Side-chain replacements in a nanobody against a LytTR family regulator

Target, a LytTR family transcriptional regulator from Clostridia (possibly a single domain): MSKIYGSHSDFETKLLCRDEFIKVHRSYIVNMSYIQELGSKELLTYARQKVPISRLLSGQVRDAYMQYLFVEKGMV

Starting nanobody (VHH): QVQLQESGGGLVQPGGSLRLSCTASESFFNFIWMGWYRQISGKERELVARINLRTDSLDYSDSVKGRFTITRDNTKNTVYLQMNSLKRGDTAVYYCNALRLRSDTLRNIWGQGTQVTVSS

The two are predicted to dock like this:
């Protein structure tokens, strides 16, 4: 059960086609369904893994996570 | 650590009623929303009902509108889900969920789940 993926062009393209995945760092893509806590500089998964969030991505990651939680399960 | 405690699940016949309760271990001051999701066996969790604790705005899934009602009691840090006219398709584990924002950190908090079984 993988919640964090290394980012590079092959995996990045495949994963980001799915609505639940988001790039949080130049090196990491995360499945938003597994995020327990989202801070400005890092996130914590339900498996207690900490993943850094790029400073330049922090705002859009927060917006995407809020939209994911708000629209999850067919709200859109 | 913030915790959510659910209660009120059980076995009921079709057409019956149950009331679920979910109590947070702290006041709602930092909470954005609370509500319930359910997981029908073999399916992903789906939203059932949610209340925005800042605005009292309500969201219900289409499958429960008119039958389920979410309410809150701030003095008890509790939200309730009144489930009426229950159908066999409502059988699921019901999870309390809350989104908390404190000190710039969003935390998505889940209860342990409570089983609701609608069966004759």
């Amino acid at each position: 059960m993988s919640k964090i993926y290394g980012s590079h062009s092959d995996f990045e393209t495949k994963l980001l086609c799915r609505d639940e995945f988001i790039k949080v760092h130049r090196s990491y893509i995360v499945n938003m369904s597994y995020i327990q806590e989202l801070g400005s500089k890092e996130l914590l998964t339900y498996a207690r893994q900490k993943v850094p969030i790029s400073r330049l991505l922090s705002g859009q990651v927060r917006d995407a996570y809020m939209q994911y939680l708000f629209v999850e399960k067919g709200m859109v | 650590q913030v915790q959510l405690q659910e209660s009120g699940g059980g076995l009921v016949q079709p057409g019956g009623s149950l009331r679920l309760s979910c109590t947070a271990s702290e006041s709602f001051f930092n909470f954005i929303w609370m509500g319930w999701y359910r997981q029908i066996s073999g399916k992903e969790r789906e939203l059932v009902a949610r209340i925005n604790l800042r605005t009292d705005s309500l969201d219900y899934s289409d499958s429960v509108k008119g039958r389920f009602t979410i309410t809150r009691d701030n003095t008890k840090n509790t939200v309730y889900l009144q489930m009426n006219s229950l159908k066999r398709g409502d059988t699921a584990v019901y999870y309390c969920n809350a989104l908390r924002l404190r000190s710039d950190t969003l935390r998505n908090i889940w209860g342990q789940g409570t089983q609701v079984t609608v069966s004759s």

Each chain is numbered sequentially, without an antibody numbering scheme. Nothing was measured: all structures and effects on binding were computed.

The site comprised a target strand (Q36 to L38), a helical surface (R62 to K73) and the loop residues Y46 and M75. The nanobody's CDR3 paired with the strand and reached the helix, which CDR1, CDR2 and the framework also touched. Below, residues belong to the nanobody unless marked as the target's. Each trial was compared with the reference, the best design up to that point.

1. The CDR3 replacements L106->I and N108->S ranked lower than the starting design. Both positions kept their backbone hydrogen bonds to the strand, but residue 106 exchanged target R62 for Y65 as a packing partner. The pose shifted, and D104 lost its salt bridge to target R62. Strand pairing alone apparently did not fix the loop's position.

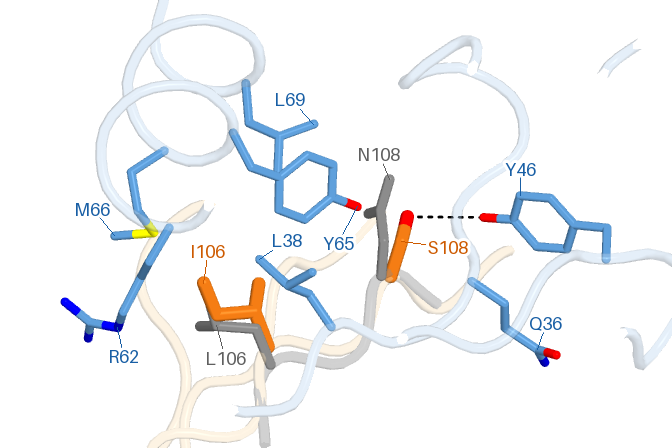
L106->I and N108->S near target Q36, L38, Y46 and Y65, with old side chains gray, new ones orange and target residues blue. Dashes in these pictures mark polar contacts in a single prediction; the text goes by what most predictions agree on, which may be fewer bonds.

2. R50->K and D59->G in CDR2, with L101->Y and D104->P in CDR3, were predicted to impair binding. R50 had hydrogen-bonded to the backbone of target L69 and F70, whereas lysine reached only the latter. G59 lost hold of target M75. Y101 lay against target R62, but proline, lacking both a charge and an amide hydrogen, gave up the salt bridge and backbone bond to that arginine.

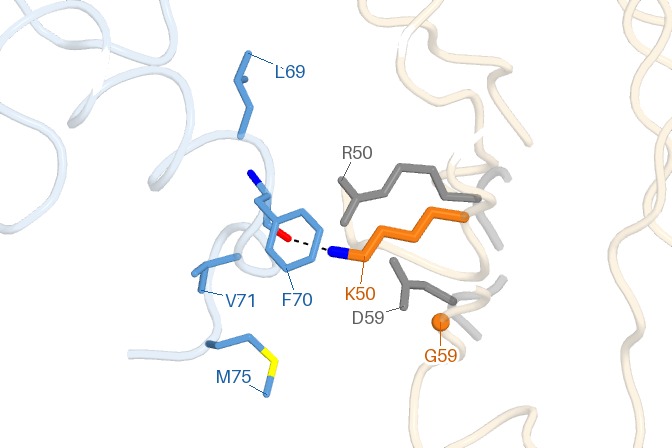
R50->K and D59->G beside target L69, F70 and M75.

3. With W33->F in CDR1 and T105->V in CDR3, the design ranked higher and became the reference. The smaller ring kept target F70 but left L69, while valine rested against target E37, which threonine had only grazed. N108 moved its hydrogen bonds from target Y46 to target Y65 and the I35 backbone. Either replacement could have been responsible.

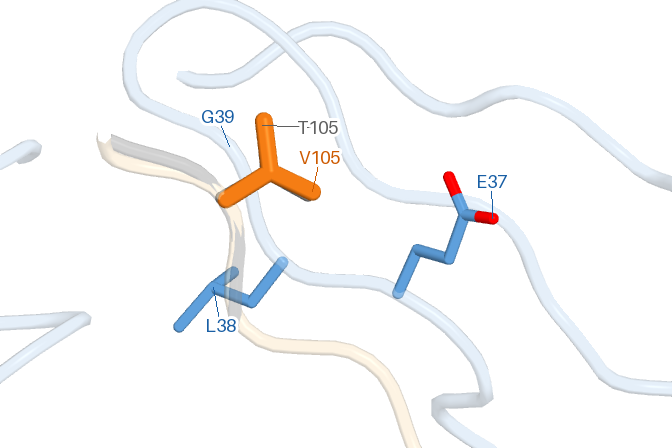
T105->V beside target E37, L38 and G39.

4. N30->G in CDR1, N52->D in CDR2, and L101->D and D104->G in CDR3 gave a predicted gain, and all were carried forward. The salt bridge to target R62 passed from position 104 to 101, where leucine had made little contact, while G104 kept the backbone bond. I32, F33 and L99 gained packing against the helix; G30 and D52 made little or no contact. The acid may have been better placed at 101, although this was not tested alone.

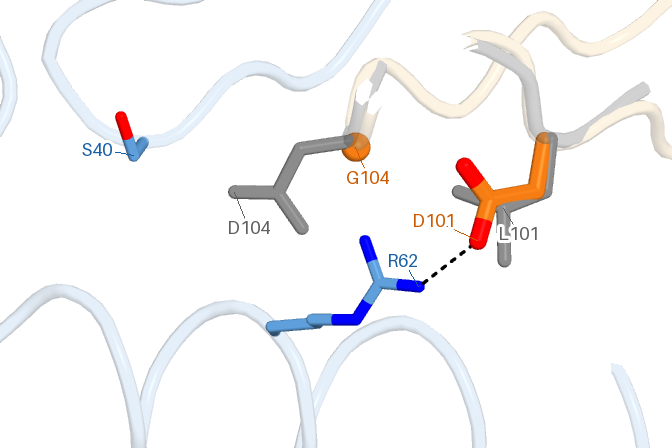
D104->G and L101->D near target S40 and R62.

5. The CDR3 pair L106->H and N108->F ranked far worse. Leucine had bonded to the backbone of target L38 and nestled among target L38, R62, Y65 and M66. In a different pose, F108 took over that role, and H106 moved to target G39 and S40. This largely hydrophobic patch probably preferred phenylalanine to the more polar histidine, pulling the loop out of register.

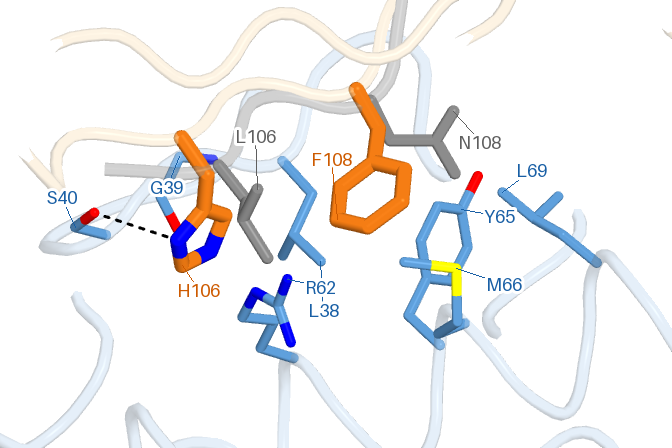
L106->H and N108->F near target L38, S40, R62 and Y65, with the old binder laid onto the new pose.

6. R50->N in CDR2 and V105->L in CDR3 left the ranking about level, and the reference stood. Asparagine kept the hydrogen bond to the backbone of target L69 but lost that to F70. Leucine reached target E37 more fully than valine. Small gains and losses may have cancelled.

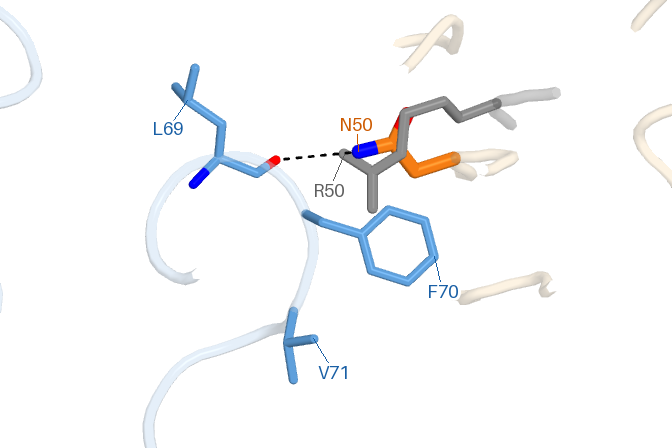
R50->N beside target L69, F70 and V71.

7. Predicted affinity was far lower after F33->L in CDR1 and L106->D in CDR3. No reliable pose emerged, so new contacts could not be assigned. F33 had covered target L69 and F70, and L106 had filled the hydrophobic patch, where burying a carboxylate would probably be costly.

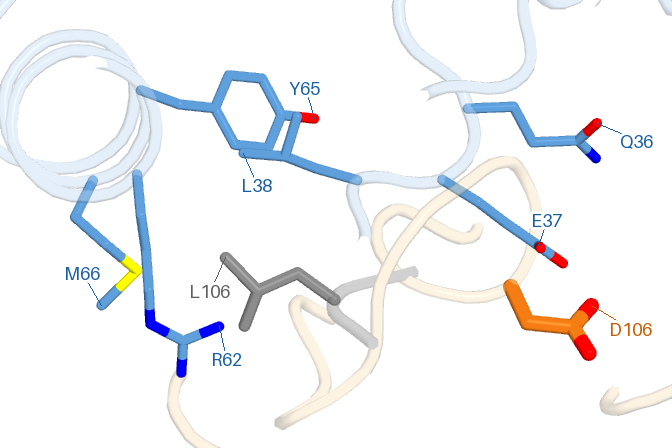
L106->D laid onto the earlier design's pose, near target L38, R62, Y65 and M66.

8. The CDR1 replacements I32->T and F33->Y ranked lower. The smaller, polar threonine lost isoleucine's contacts with target M66 and F70, and tyrosine retained target F70 but not L69. Both hydrogen bonds from R50 to the target backbone also disappeared. Added polarity may have suited this nonpolar surface poorly.

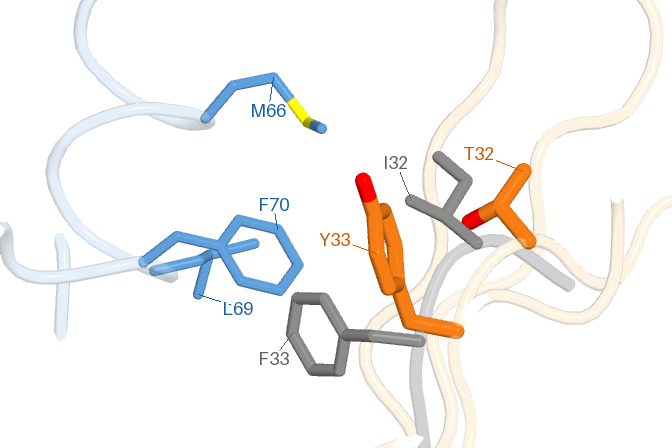
F33->Y and I32->T beside target M66, L69 and F70.

9. Combining F33->V in CDR1 with L106->D in CDR3 produced a large predicted loss. Again the complex could not be modelled with confidence. The aspartate shared with trial 7 was the likely cause, although both trials also removed the ring at 33.

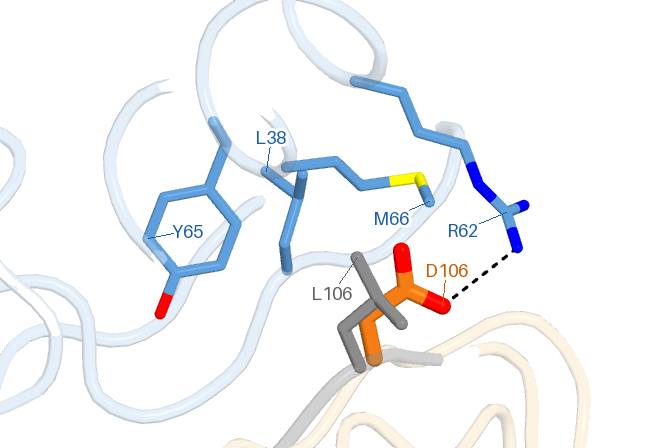
L106->D with target L38, R62, Y65 and M66.

10. G30->N in CDR1 and V105->I in CDR3 ranked about the same as the reference and were not kept. Position 30 had no lasting contact in either form. Isoleucine gained packing against target E37 as R107 lost it. Together with trial 6, this suggested that position 105 tolerated several aliphatic side chains.

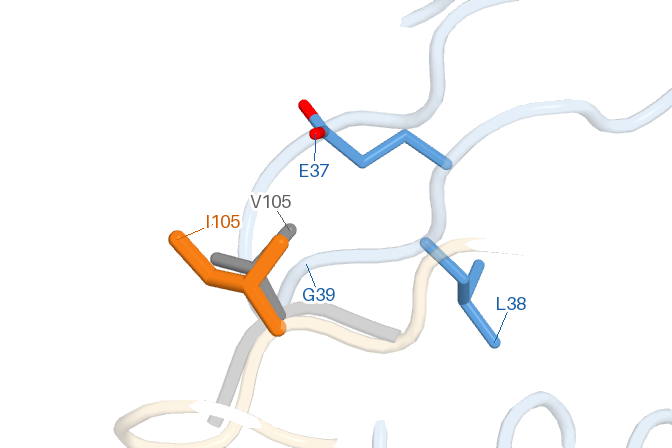
V105->I beside target E37, L38 and G39.

11. A design with I32->V in CDR1, R50->K in CDR2, and D101->R and G104->E in CDR3 ranked worse. V32 no longer touched target F70, and K50 lacked the hydrogen bond to that residue's backbone. R101 put a positive charge beside target R62 in place of a salt bridge, and E104 kept the backbone bond without supplying a new bridge. Repulsion plausibly contributed.

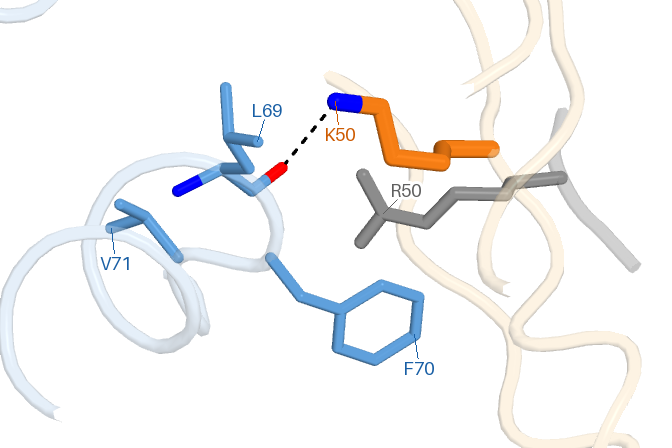
R50->K beside target L69, F70 and V71.

12. F33->S in CDR1 and R100->Y in CDR3 were predicted to improve binding, giving a new reference. Where phenylalanine had lain on target L69 and F70, serine hydrogen-bonded to the backbone of target M75. The pose shifted: I32 left the helix, R50 bonded to the same backbone as serine, and framework Y37 packed against target M75 and bonded to the backbone of target K73. Position 100 made no steady contact before or after, so the small polar serine was the likelier cause, though it was not isolated.

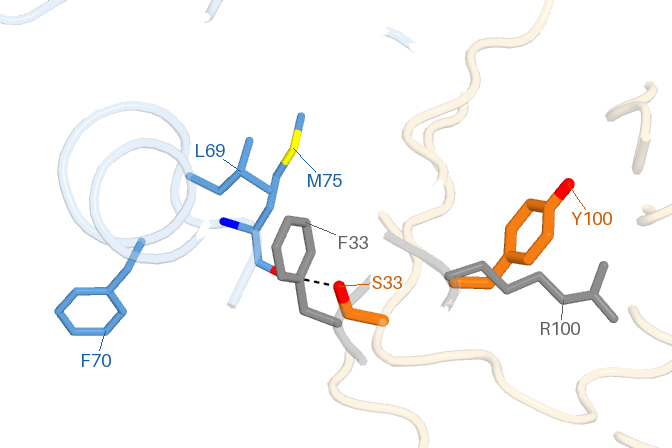
F33->S and R100->Y with target L69, F70 and M75.

13. S33->T in CDR1, with N97->D, L99->K and V105->M in CDR3, lowered predicted affinity. M105 touched more of the strand than valine had, but the pose shifted, and positions 33, 97 and 99 all lost target M75, as did Y37 and R50. T33 and K99 met target F70 instead, which apparently did not compensate.

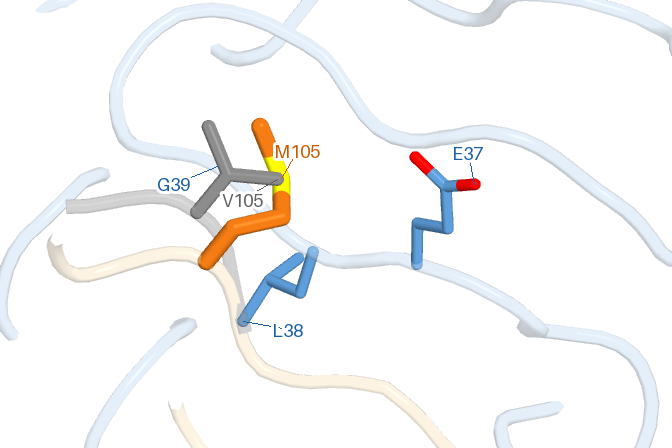
V105->M beside target E37, L38 and G39.

14. S33->W in CDR1 and I109->S in CDR3 ranked lower. Tryptophan spread over target M66, L69 and F70, while position 109 lost only a marginal contact with target Q36. In the shifted pose, positions 33 and 50 no longer hydrogen-bonded to target M75. The bulky ring seemed to favor the helix at the expense of that loop.

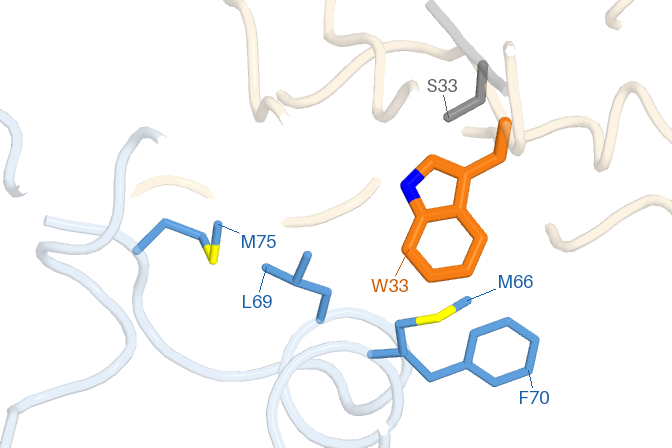
S33->W near target M66, L69, F70 and M75.

15. The CDR3 replacements L99->V and D101->N brought a predicted loss. The shorter valine kept target L69 but exchanged M75 for F70, and neutral asparagine could not sustain the salt bridge to target R62. The pose shifted, and S33 and Y37 lost their bonds to the target backbone. Serine at 33 was thus insufficient by itself to hold the reference pose.

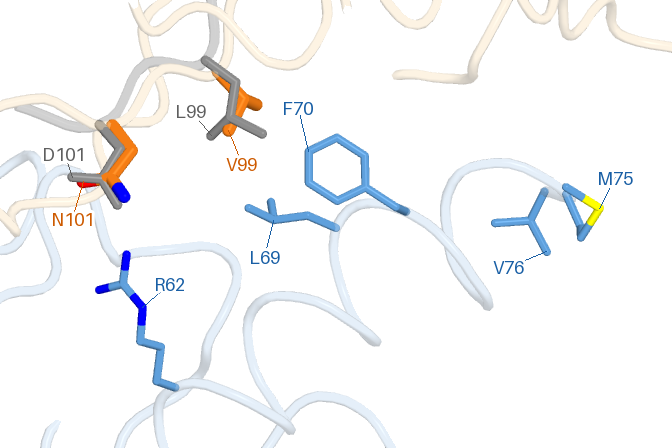
L99->V and D101->N near target R62, L69, F70 and M75.

16. With N97->Q, G104->I, L106->K and R107->Y, all in CDR3, the design ranked far lower. It had no dependable pose from which to read contacts. Lysine introduced a charge where leucine had met target Y65 and M66, and tyrosine could not reproduce the R107 salt bridge to target E37. Either change, or the added bulk at 97 and 104, could have mattered.

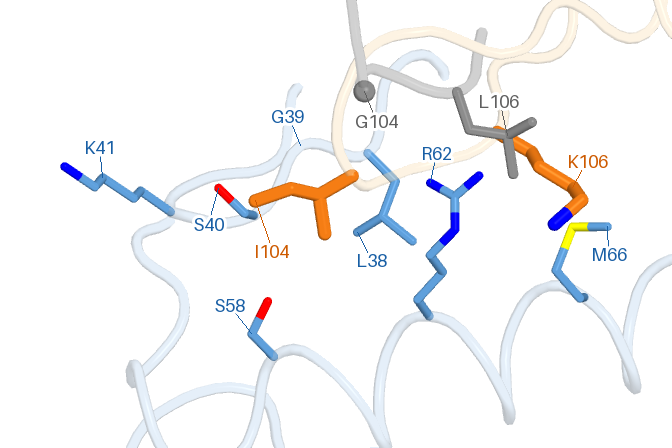
L106->K and G104->I laid onto the earlier design's pose, near target L38, G39, R62 and M66.

The best design came from trial 12. It ranked far higher than the start, had a confidently predicted interface, and carried N30->G, W33->S, N52->D, R100->Y, L101->D, D104->G and T105->V.

Final sequence: QVQLQESGGGLVQPGGSLRLSCTASESFFGFISMGWYRQISGKERELVARIDLRTDSLDYSDSVKGRFTITRDNTKNTVYLQMNSLKRGDTAVYYCNALYDRSGVLRNIWGQGTQVTVSS

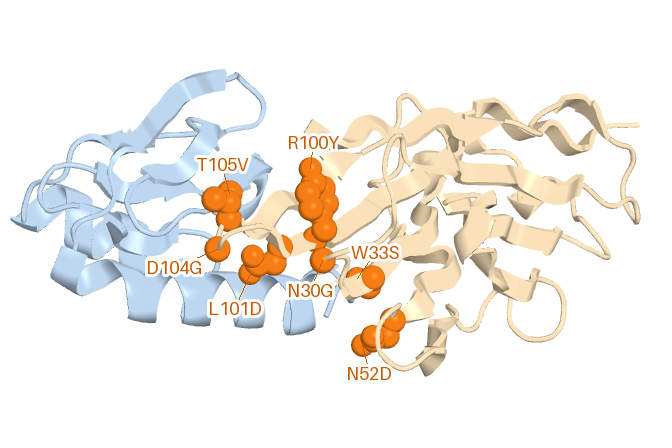
The whole final complex, with the target pale blue, the binder pale orange and side chains that differ from the start as orange spheres.

Against this target, the predictions favored a CDR3 whose backbone paired with target L38 and Q36 through positions 106 and 108. Leucine at 106 covered target Y65 and M66, while N108 and framework W110 hydrogen-bonded to target Y46. Complementary charges accompanied this core, with D101 facing target R62 and R107 facing target E37, and position 105 accepted valine, leucine or isoleucine. The preferred pose also enclosed target M75: a small polar residue at 33 joined R50 in bonding to its backbone, while Y37, N97, L99, N108 and W110 packed around it.

Although replacements were always tested in groups, the predictions argued against polar or charged residues at 106, loss of the acid beside target R62, and changes that traded the contacts around target M75 for more packing on F70.